# Side-chain swaps in a nanobody against an Oleiphilus anti-anti-sigma factor

The target was the anti-anti-sigma factor from Oleiphilus sp. HI0079.

Target sequence: MSQCKVLQADCSGVYILKLVGEVRLNACSTIDSVIEKISENPNFRSLVVDLSETDHLDSTTLGMLAKLAVKAKEKSHFLPSIVSTNPDVTRIVESMGFDSVFVITKEPIESEADLAELEQTPLQEDEMRQTVLNAHKVLMDINENNHDKFRDLVDALQGSDVVATKAS

Starting nanobody, numbered sequentially along its chain: EVQLVESGGGLVQPGGSLRLSCTASGMTGYLLAMGWYRQAPGNQRELAATIPGSNSTNYADSVKGRFTISRDKNTVYLQMNSLKPEDTAVYYCHLIFYNSYYDLRQYWGQGTQVTVSS

In silico complex, binder last:
């Protein structure tokens, strides 16, 4: 069974994020840390997400990548790039409407930078639920098909504060 | 393999009460939420109530104050009081589950009929 690795490099403001293997919820806290790095980096220029060694992406990871793309676009003012050379992975990302969130490249990157592995931190129960909720809200905002697809999931996870409901 | 067993539906008169229950089994991983959706004839399925966390609940506006959702481990309950004819629907147990080896999954019960009629 493939292990999941998250690799990164910062090449003079060009941030490369590479996902290896079967990428699932376990990578989502690491992707959140990348969002923070981009937010805090005044020299940020662009983002490249490299999926050339990705075997699978779950919907939560896809939502987190979209969240990262939104942040990258806010900082750089243009769409970030995604590299997807596996037709099955390309089909997954295209089916989620990622052509409106990334510039999708189907050719491998001529490599380059020495990539460093990022440590993956386990999520606690409430963090898992919130991560899944937020990721799918971002997916829903991409297009109407995603909105319909994930509405029940998001509605089910979106609780209200019990104190607020009891205060009446 | 995840299995949902629902019970508690039936026929009641307006103003009556019913208590639905749903027990989930076969889960290895992490349970994110349990809840109840309902579907009346000719309508889209809608959320009635959900309990996504230990201190968090949410209700459709149409049932607030009349329905109460609660959970004991892998069993979710829906106490339905002051039932009205518009509450007539098939009620589906809904489960969101995350397995550390698999994708996020939604599971639906077979549905239990609730009929509110004089």

All structures and binding effects were predicted by computation, and none was measured experimentally.

## Round 1: Ser54 to Asn and Tyr101 to Asp

In the binder, Ser54 of CDR2 had no stable target contact, while Tyr101 of CDR3 rested against target Met1. The double variant was predicted to be just as able to bind as the starting design, which remained the parent sequence. Asn54 hydrogen-bonded to target Asp126 and Asp101 grazed target Arg24, but binder Ser56 lost its hydrogen bond to the target Ser160 backbone. Gains and losses may have cancelled.

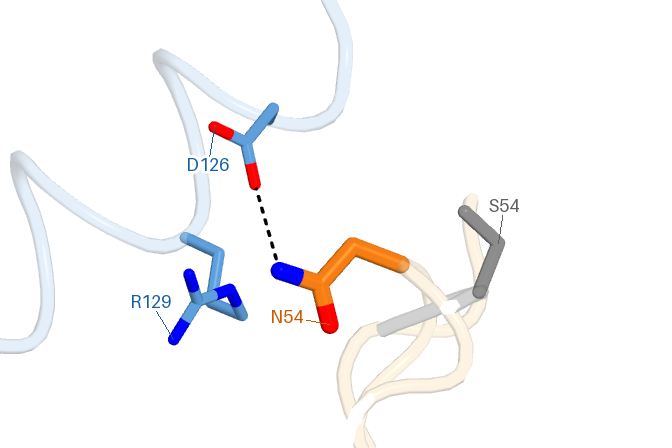
Ser54 to Asn near target Asp126 and Arg129, with the old side chain in gray, the new one in orange and target residues in blue. These views use one predicted model apiece and draw its polar contacts as dashes; the text counts only contacts that most of the models share.

## Round 2: Ile96 to Val

Ile96 in CDR3 packed against Leu153 and Leu157 on a target helix. As far as binding goes, the swap was computed to be beneficial, and it was carried forward. Val96 touched the same leucines, while binder Ser56 lost its hydrogen bond to target Ser160. The shorter branched side chain may have fitted this hydrophobic patch more comfortably, although the contacts did not explain the gain.

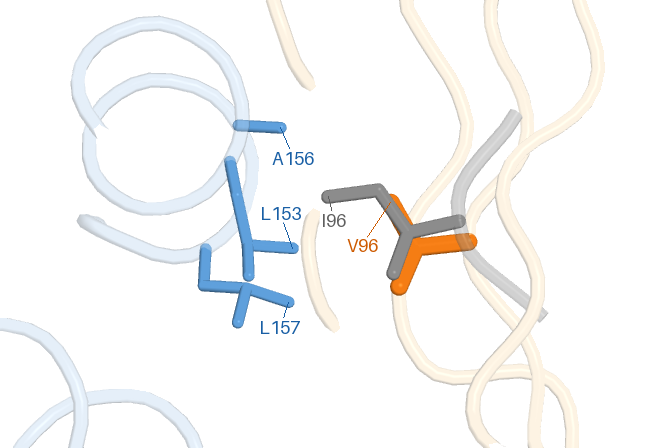
Ile96 to Val beside target Leu153, Ala156 and Leu157.

## Round 3: Gly53 to Ser

Gly53 in CDR2 only brushed target Arg129. For predicted binding, the swap was inconsequential, and it was not retained. Ser53 made the same marginal contact, suggesting room for a small side chain but no firm partner for its hydroxyl.

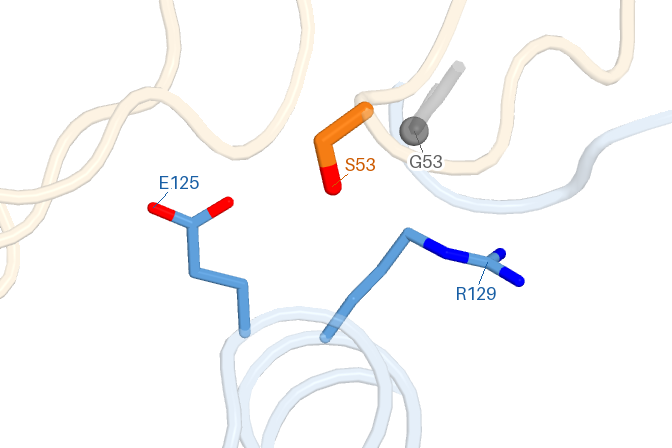
Gly53 to Ser near target Glu125 and Arg129.

## Round 4: Ser56 to Gly

Ser56 in CDR2 lay against Gly159 in a target loop. The glycine variant was expected to bind about as well as the parent sequence, which stayed in place. Gly56 had no persistent target contact, so the serine's packing had probably contributed little.

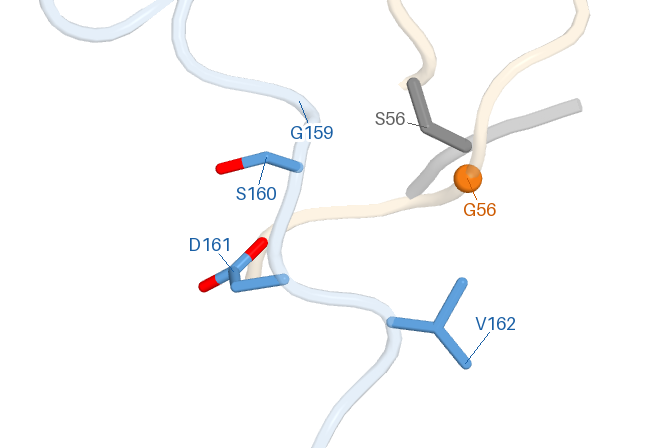
Ser56 to Gly beside the target stretch from Gly159 to Val162.

## Round 5: Tyr30 to Met, Leu31 to Ile, Thr50 to Val and Asn55 to Gln

In CDR1, Tyr30 touched target Met128. In CDR2, Thr50 packed against target Ala156 and hydrogen-bonded to its backbone. Binder Leu31 and Asn55 had no regular partners. In terms of modelled binding, the set was detrimental and was dropped.

Met30 reached target Glu125 and Met128, while Ile31 and Gln55 remained unengaged. Val50 kept the packing but, lacking a hydroxyl, lost the hydrogen bond. Binder Ala33 gained contact with target Ala156, and binder Leu32 lost contact with target Arg129. Either loss could have mattered, but no swap was isolated.

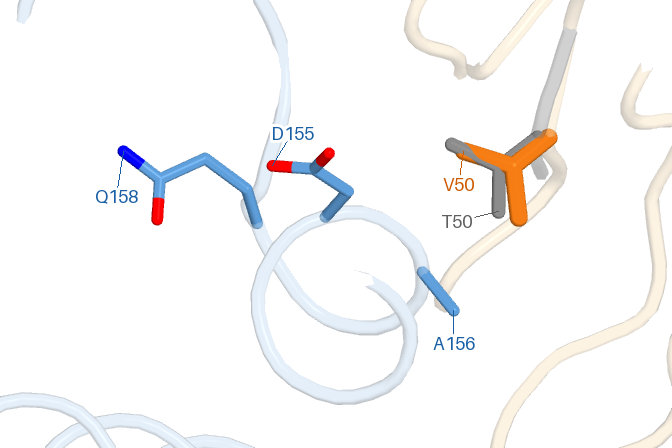
Thr50 to Val near target Asp155, Ala156 and Gln158.

## Round 6: Tyr101 to Asp and Asp103 to Glu

Both CDR3 residues faced Arg24 in a target loop, Tyr101 touching it lightly and Asp103 forming a salt bridge. The pair made no appreciable difference to predicted binding and was not kept. Asp101 remained peripheral, while the longer Glu103 preserved the bridge and added packing against the arginine. Either acid apparently served at position 103.

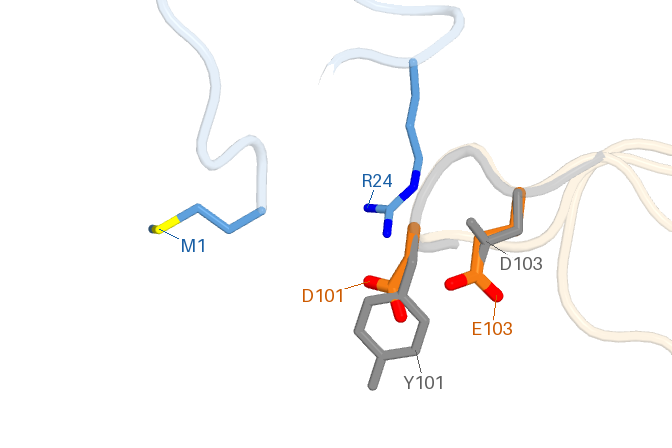
Asp103 to Glu and Tyr101 to Asp, with target Met1 and Arg24.

## Round 7: Leu32 to Gly, Pro52 to Ala, Leu104 to Phe and Gln106 to Asn

Leu32 in CDR1 contacted target Arg129, and Pro52 in CDR2 contacted target Leu157. In CDR3, Leu104 packed against target Val132 and Leu153, and Gln106 also touched Leu153. The variant was predicted to be far less able to bind and was discarded.

No reliable bound arrangement emerged, so new contacts could not be assigned. Shortening three side chains while enlarging another plausibly spoiled the fit against the target helices, but individual effects could not be separated.

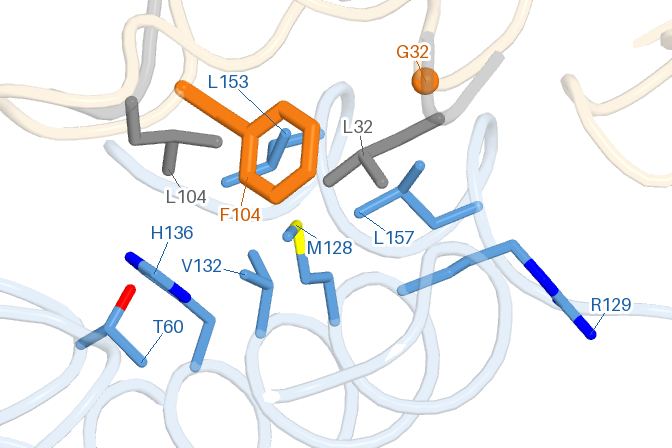
Leu104 to Phe and Leu32 to Gly among target residues including Arg129, Val132, Leu153 and Leu157.

## Round 8: Leu31 to Ile, Gly53 to Ser, Ser54 to Asn and Asp103 to Glu

Binder Leu31 and Ser54 lacked lasting contacts, Gly53 skimmed target Arg129, and Asp103 formed the salt bridge with target Arg24. Where computed binding was concerned, the combination was beneficial, and all four swaps entered the parent sequence.

Ile31 lightly touched target Glu125, while Ser53 grazed target Glu125, Asp126 and Arg129. Asn54 hydrogen-bonded to target Asp161, and Glu103 added packing to its salt bridge. Binder Ala33 met target Ala156, and the backbone of binder Ser56 gained hydrogen bonds with target Ser160. Better seating of CDR2 was a possible cause, but no single swap could be credited, and each had previously appeared in a variant without predicted benefit.

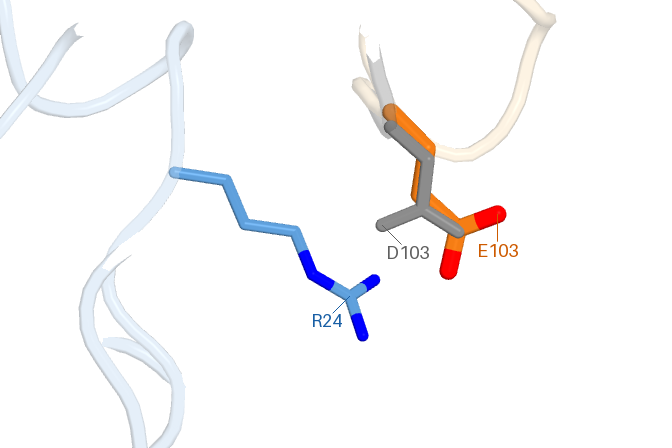
Asp103 to Glu beside target Arg24.

## Round 9: Tyr30 to Phe, Leu32 to Lys, Ser56 to Gly and Asn58 to His

In CDR1, Tyr30 packed against target Glu125 and Met128, and Leu32 against target Arg129. In CDR2, Ser56 bonded through its backbone to target Ser160 and touched Asp161, while Asn58 hydrogen-bonded to the target Gly159 backbone and packed against that loop. For predicted binding, the set was severely harmful and was rejected.

The complex could not be modelled with confidence. A lysine near target Arg129 could have introduced charge repulsion, although the other swaps left the cause open.

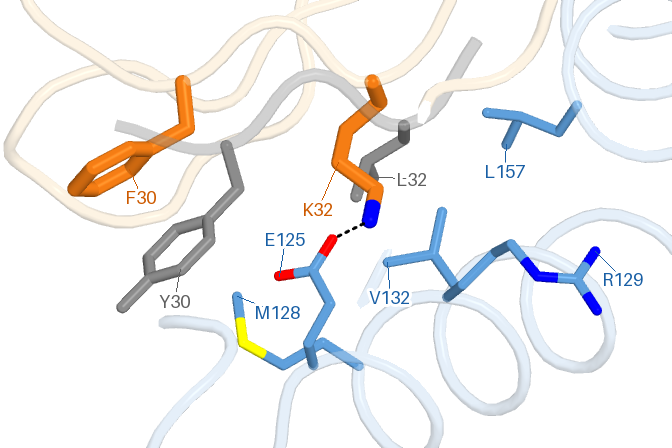
Leu32 to Lys and Tyr30 to Phe near target Glu125, Met128, Arg129, Val132 and Leu157.

## Round 10: Pro52 to Val

Pro52 in CDR2 sat against target Leu157 and Gly159. The valine variant was expected to be just as able to bind, and proline was retained. Val52 kept those contacts and reached target Arg129. Binder Ser53 and Asn54 gained hydrogen bonds to target Asp126, but binder Ser56 lost its bonds to target Ser160. CDR2 seemed to have traded one set of polar contacts for another.

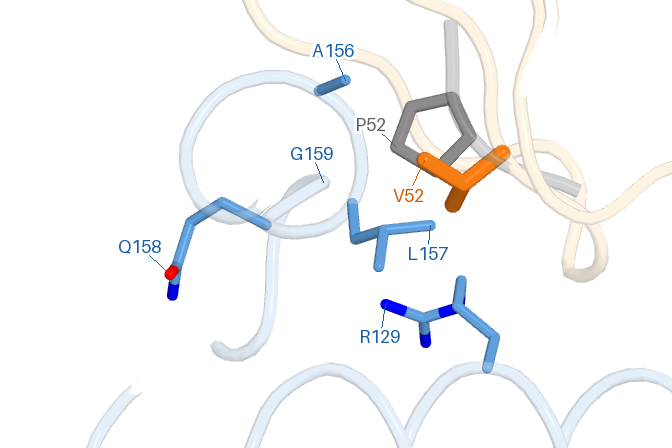
Pro52 to Val with target Arg129 and Ala156 through Gly159.

## Round 11: Glu103 to Leu

Glu103 in CDR3 both packed against target Arg24 and paired with its charge. As far as modelled binding goes, the swap was neutral, leaving the parent sequence unchanged. Leu103 preserved the packing without the salt bridge. The charge pair was therefore probably dispensable, as often happens when water competes for both partners.

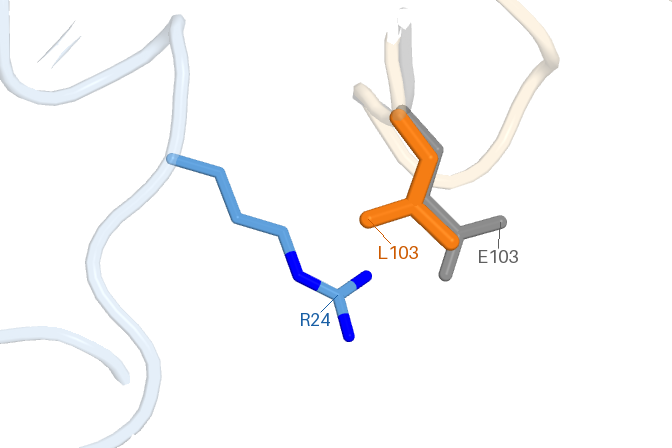
Glu103 to Leu next to target Arg24.

## Round 12: Pro52 to Ile and Glu103 to Leu

Binder Pro52 contacted target Leu157 and Gly159, and binder Glu103 engaged target Arg24. For computed binding, the pair was harmful and was not adopted.

Leu103 again kept only the packing, while Ile52 added contact with target Arg129. Binder Ile31 gained a backbone hydrogen bond to target Glu125, but binder Asn54 lost its bond to target Asp161, and Ser56 its backbone pairing with target Ser160. Since Leu103 alone had been tolerated, Ile52 was the likelier cause, perhaps through its extra bulk. The Ser160 loss was not a sufficient explanation, having also occurred with Val52.

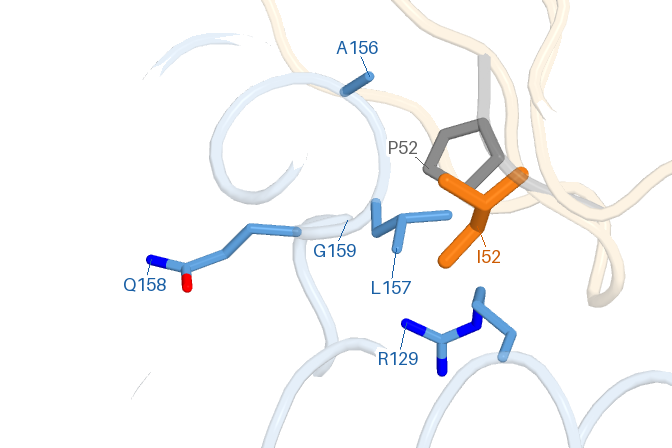
Pro52 to Ile beside target Arg129 and Ala156 through Gly159.

## Round 13: Leu32 to Lys

Leu32 in CDR1 leaned against Arg129 on a target helix. This single swap was predicted to leave the binder much less able to bind, and leucine stayed. No dependable binding geometry was obtained. Leucine can pack along an arginine's hydrocarbon stem, whereas lysine probably brought like charges together in a partly hydrophobic site. This swap could have been enough to account for round 9.

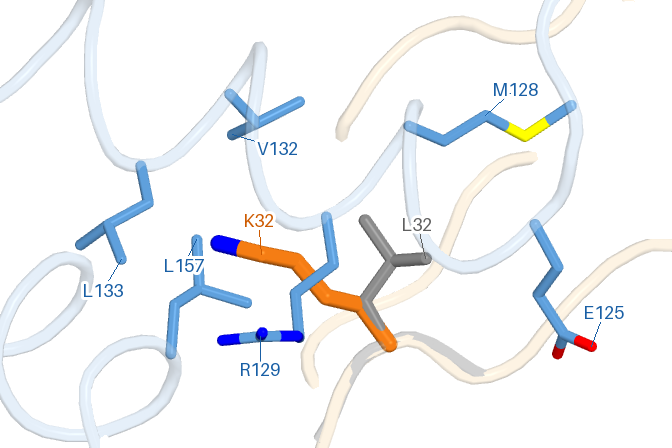
Leu32 to Lys, laid onto the earlier design's pose, near target residues including Arg129, Val132 and Leu157.

## Round 14: Tyr98 to Leu and Tyr101 to Asp

In CDR3, Tyr98 packed against target Leu25 and Met128, and the backbone of Tyr101 hydrogen-bonded to target Arg24. In terms of predicted binding, the pair was beneficial, and both swaps were carried forward.

The new residues preserved those contacts, and binder Ala33 gained packing against target Leu157. Leucine may have fitted its nonpolar neighbors better, and aspartate may have complemented the arginine's charge. Asp101 had appeared in two neutral variants, which pointed tentatively toward Leu98, but neither swap was tested alone.

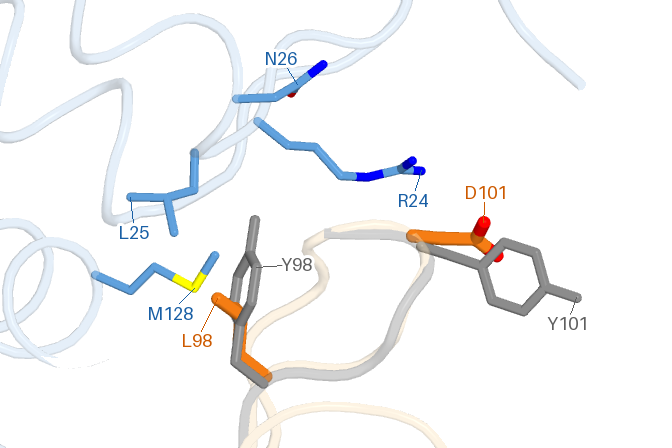
Tyr98 to Leu and Tyr101 to Asp with target Arg24, Leu25, Asn26 and Met128.

## Round 15: Asn58 to Glu

Asn58 in CDR2 lay along target Gly159 and Ser160. For expected binding, the swap was inconsequential and was not kept. Glu58 touched the same residues and formed no salt bridge, suggesting that this loop accommodated a longer, charged neighbor without benefiting from it.

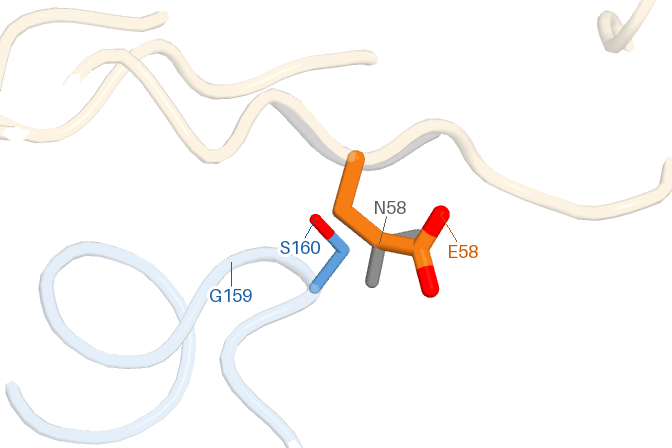
Asn58 to Glu alongside target Gly159 and Ser160.

## Round 16: Pro52 to Leu and Tyr102 to Lys

Pro52 in CDR2 packed against target Leu157 and Gly159, and Tyr102 in CDR3 against target Leu25 and Asn26. The variant was predicted to be less able to bind and was set aside.

Leu52 gained target Arg129 but left Gly159, while Lys102 exchanged target Asn26 for Met128. Binder Tyr37 gained a hydrogen bond to the target Ala156 backbone, but binder Ala33 lost contact with target Ala156 and Leu157, and Ser56 lost its backbone pairing with target Ser160. Crowding at position 52 would agree with the isoleucine result, although removing the aromatic ring at 102 could also have contributed.

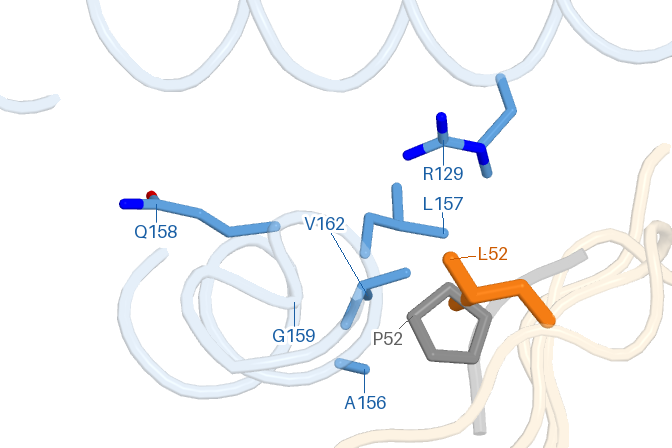
Pro52 to Leu near target Arg129, Ala156 through Gly159, and Val162.

## Round 17: Ser56 to Gln and Leu98 to Gln

Ser56 in CDR2 bonded through its backbone to target Ser160, and Leu98 in CDR3 packed against target Leu25 and Met128. As far as computed binding goes, the pair was neutral, and the parent sequence stood. Gln56 kept the backbone-to-backbone bond, which needs no particular side chain, while Gln98 retained only target Leu25. Position 98 thus did not appear to require a strictly hydrophobic residue.

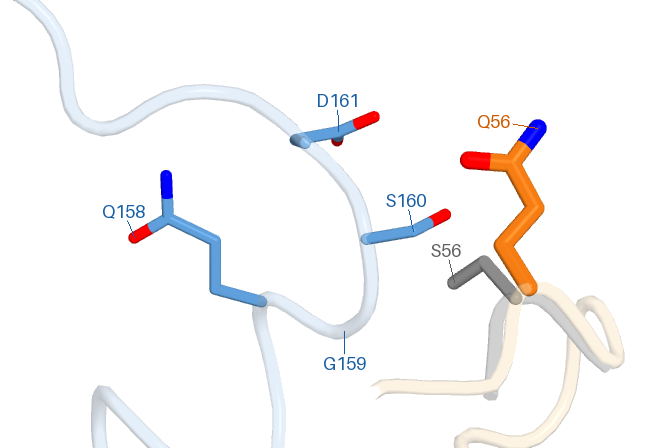
Ser56 to Gln beside target Gln158 through Asp161.

## The resulting design

The best design came from round 14 and carried Leu31 to Ile, Gly53 to Ser, Ser54 to Asn, Ile96 to Val, Tyr98 to Leu, Tyr101 to Asp and Asp103 to Glu. It was predicted to bind far better than the starting nanobody, with a confidently modelled interface.

Final sequence: EVQLVESGGGLVQPGGSLRLSCTASGMTGYILAMGWYRQAPGNQRELAATIPSNNSTNYADSVKGRFTISRDKNTVYLQMNSLKPEDTAVYYCHLVFLNSDYELRQYWGQGTQVTVSS

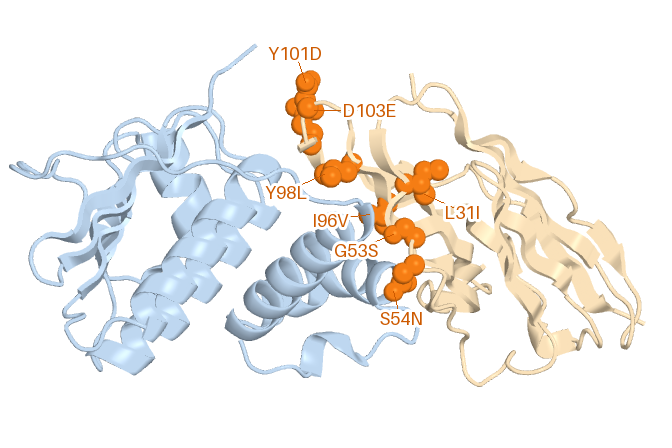
The whole final complex, with the target in pale blue, the binder in pale orange and side chains differing from the start as orange spheres.

## What the predictions favored for this target

The predictions favored well-fitted nonpolar side chains against the target helices. The clearest cases were binder Leu32 against target Arg129 and Val132, and binder Val96 against target Leu153 and Leu157. Binder position 52 suited compact proline or valine. Binder Leu98 packed against target Leu25 and Met128, although glutamine was tolerated there in a paired swap. Binder Tyr30, Tyr102, Leu104 and Gln106 extended the packing, but were changed only in groups.

Polar contacts completed the modelled interface. Binder Thr50 offered a hydroxyl to the target Ala156 backbone, while framework Tyr37 and Arg45, never varied, engaged target Asp152 through a hydrogen bond and a salt bridge. Binder positions 56 and 58 along the target Ser160 loop were permissive, and position 103 accepted an acid or leucine beside target Arg24.

Above all, the predictions argued against lysine at binder position 32. With less certainty, they disfavored isoleucine or leucine at 52, loss of the hydroxyl at 50, and reshaping several packing residues at once.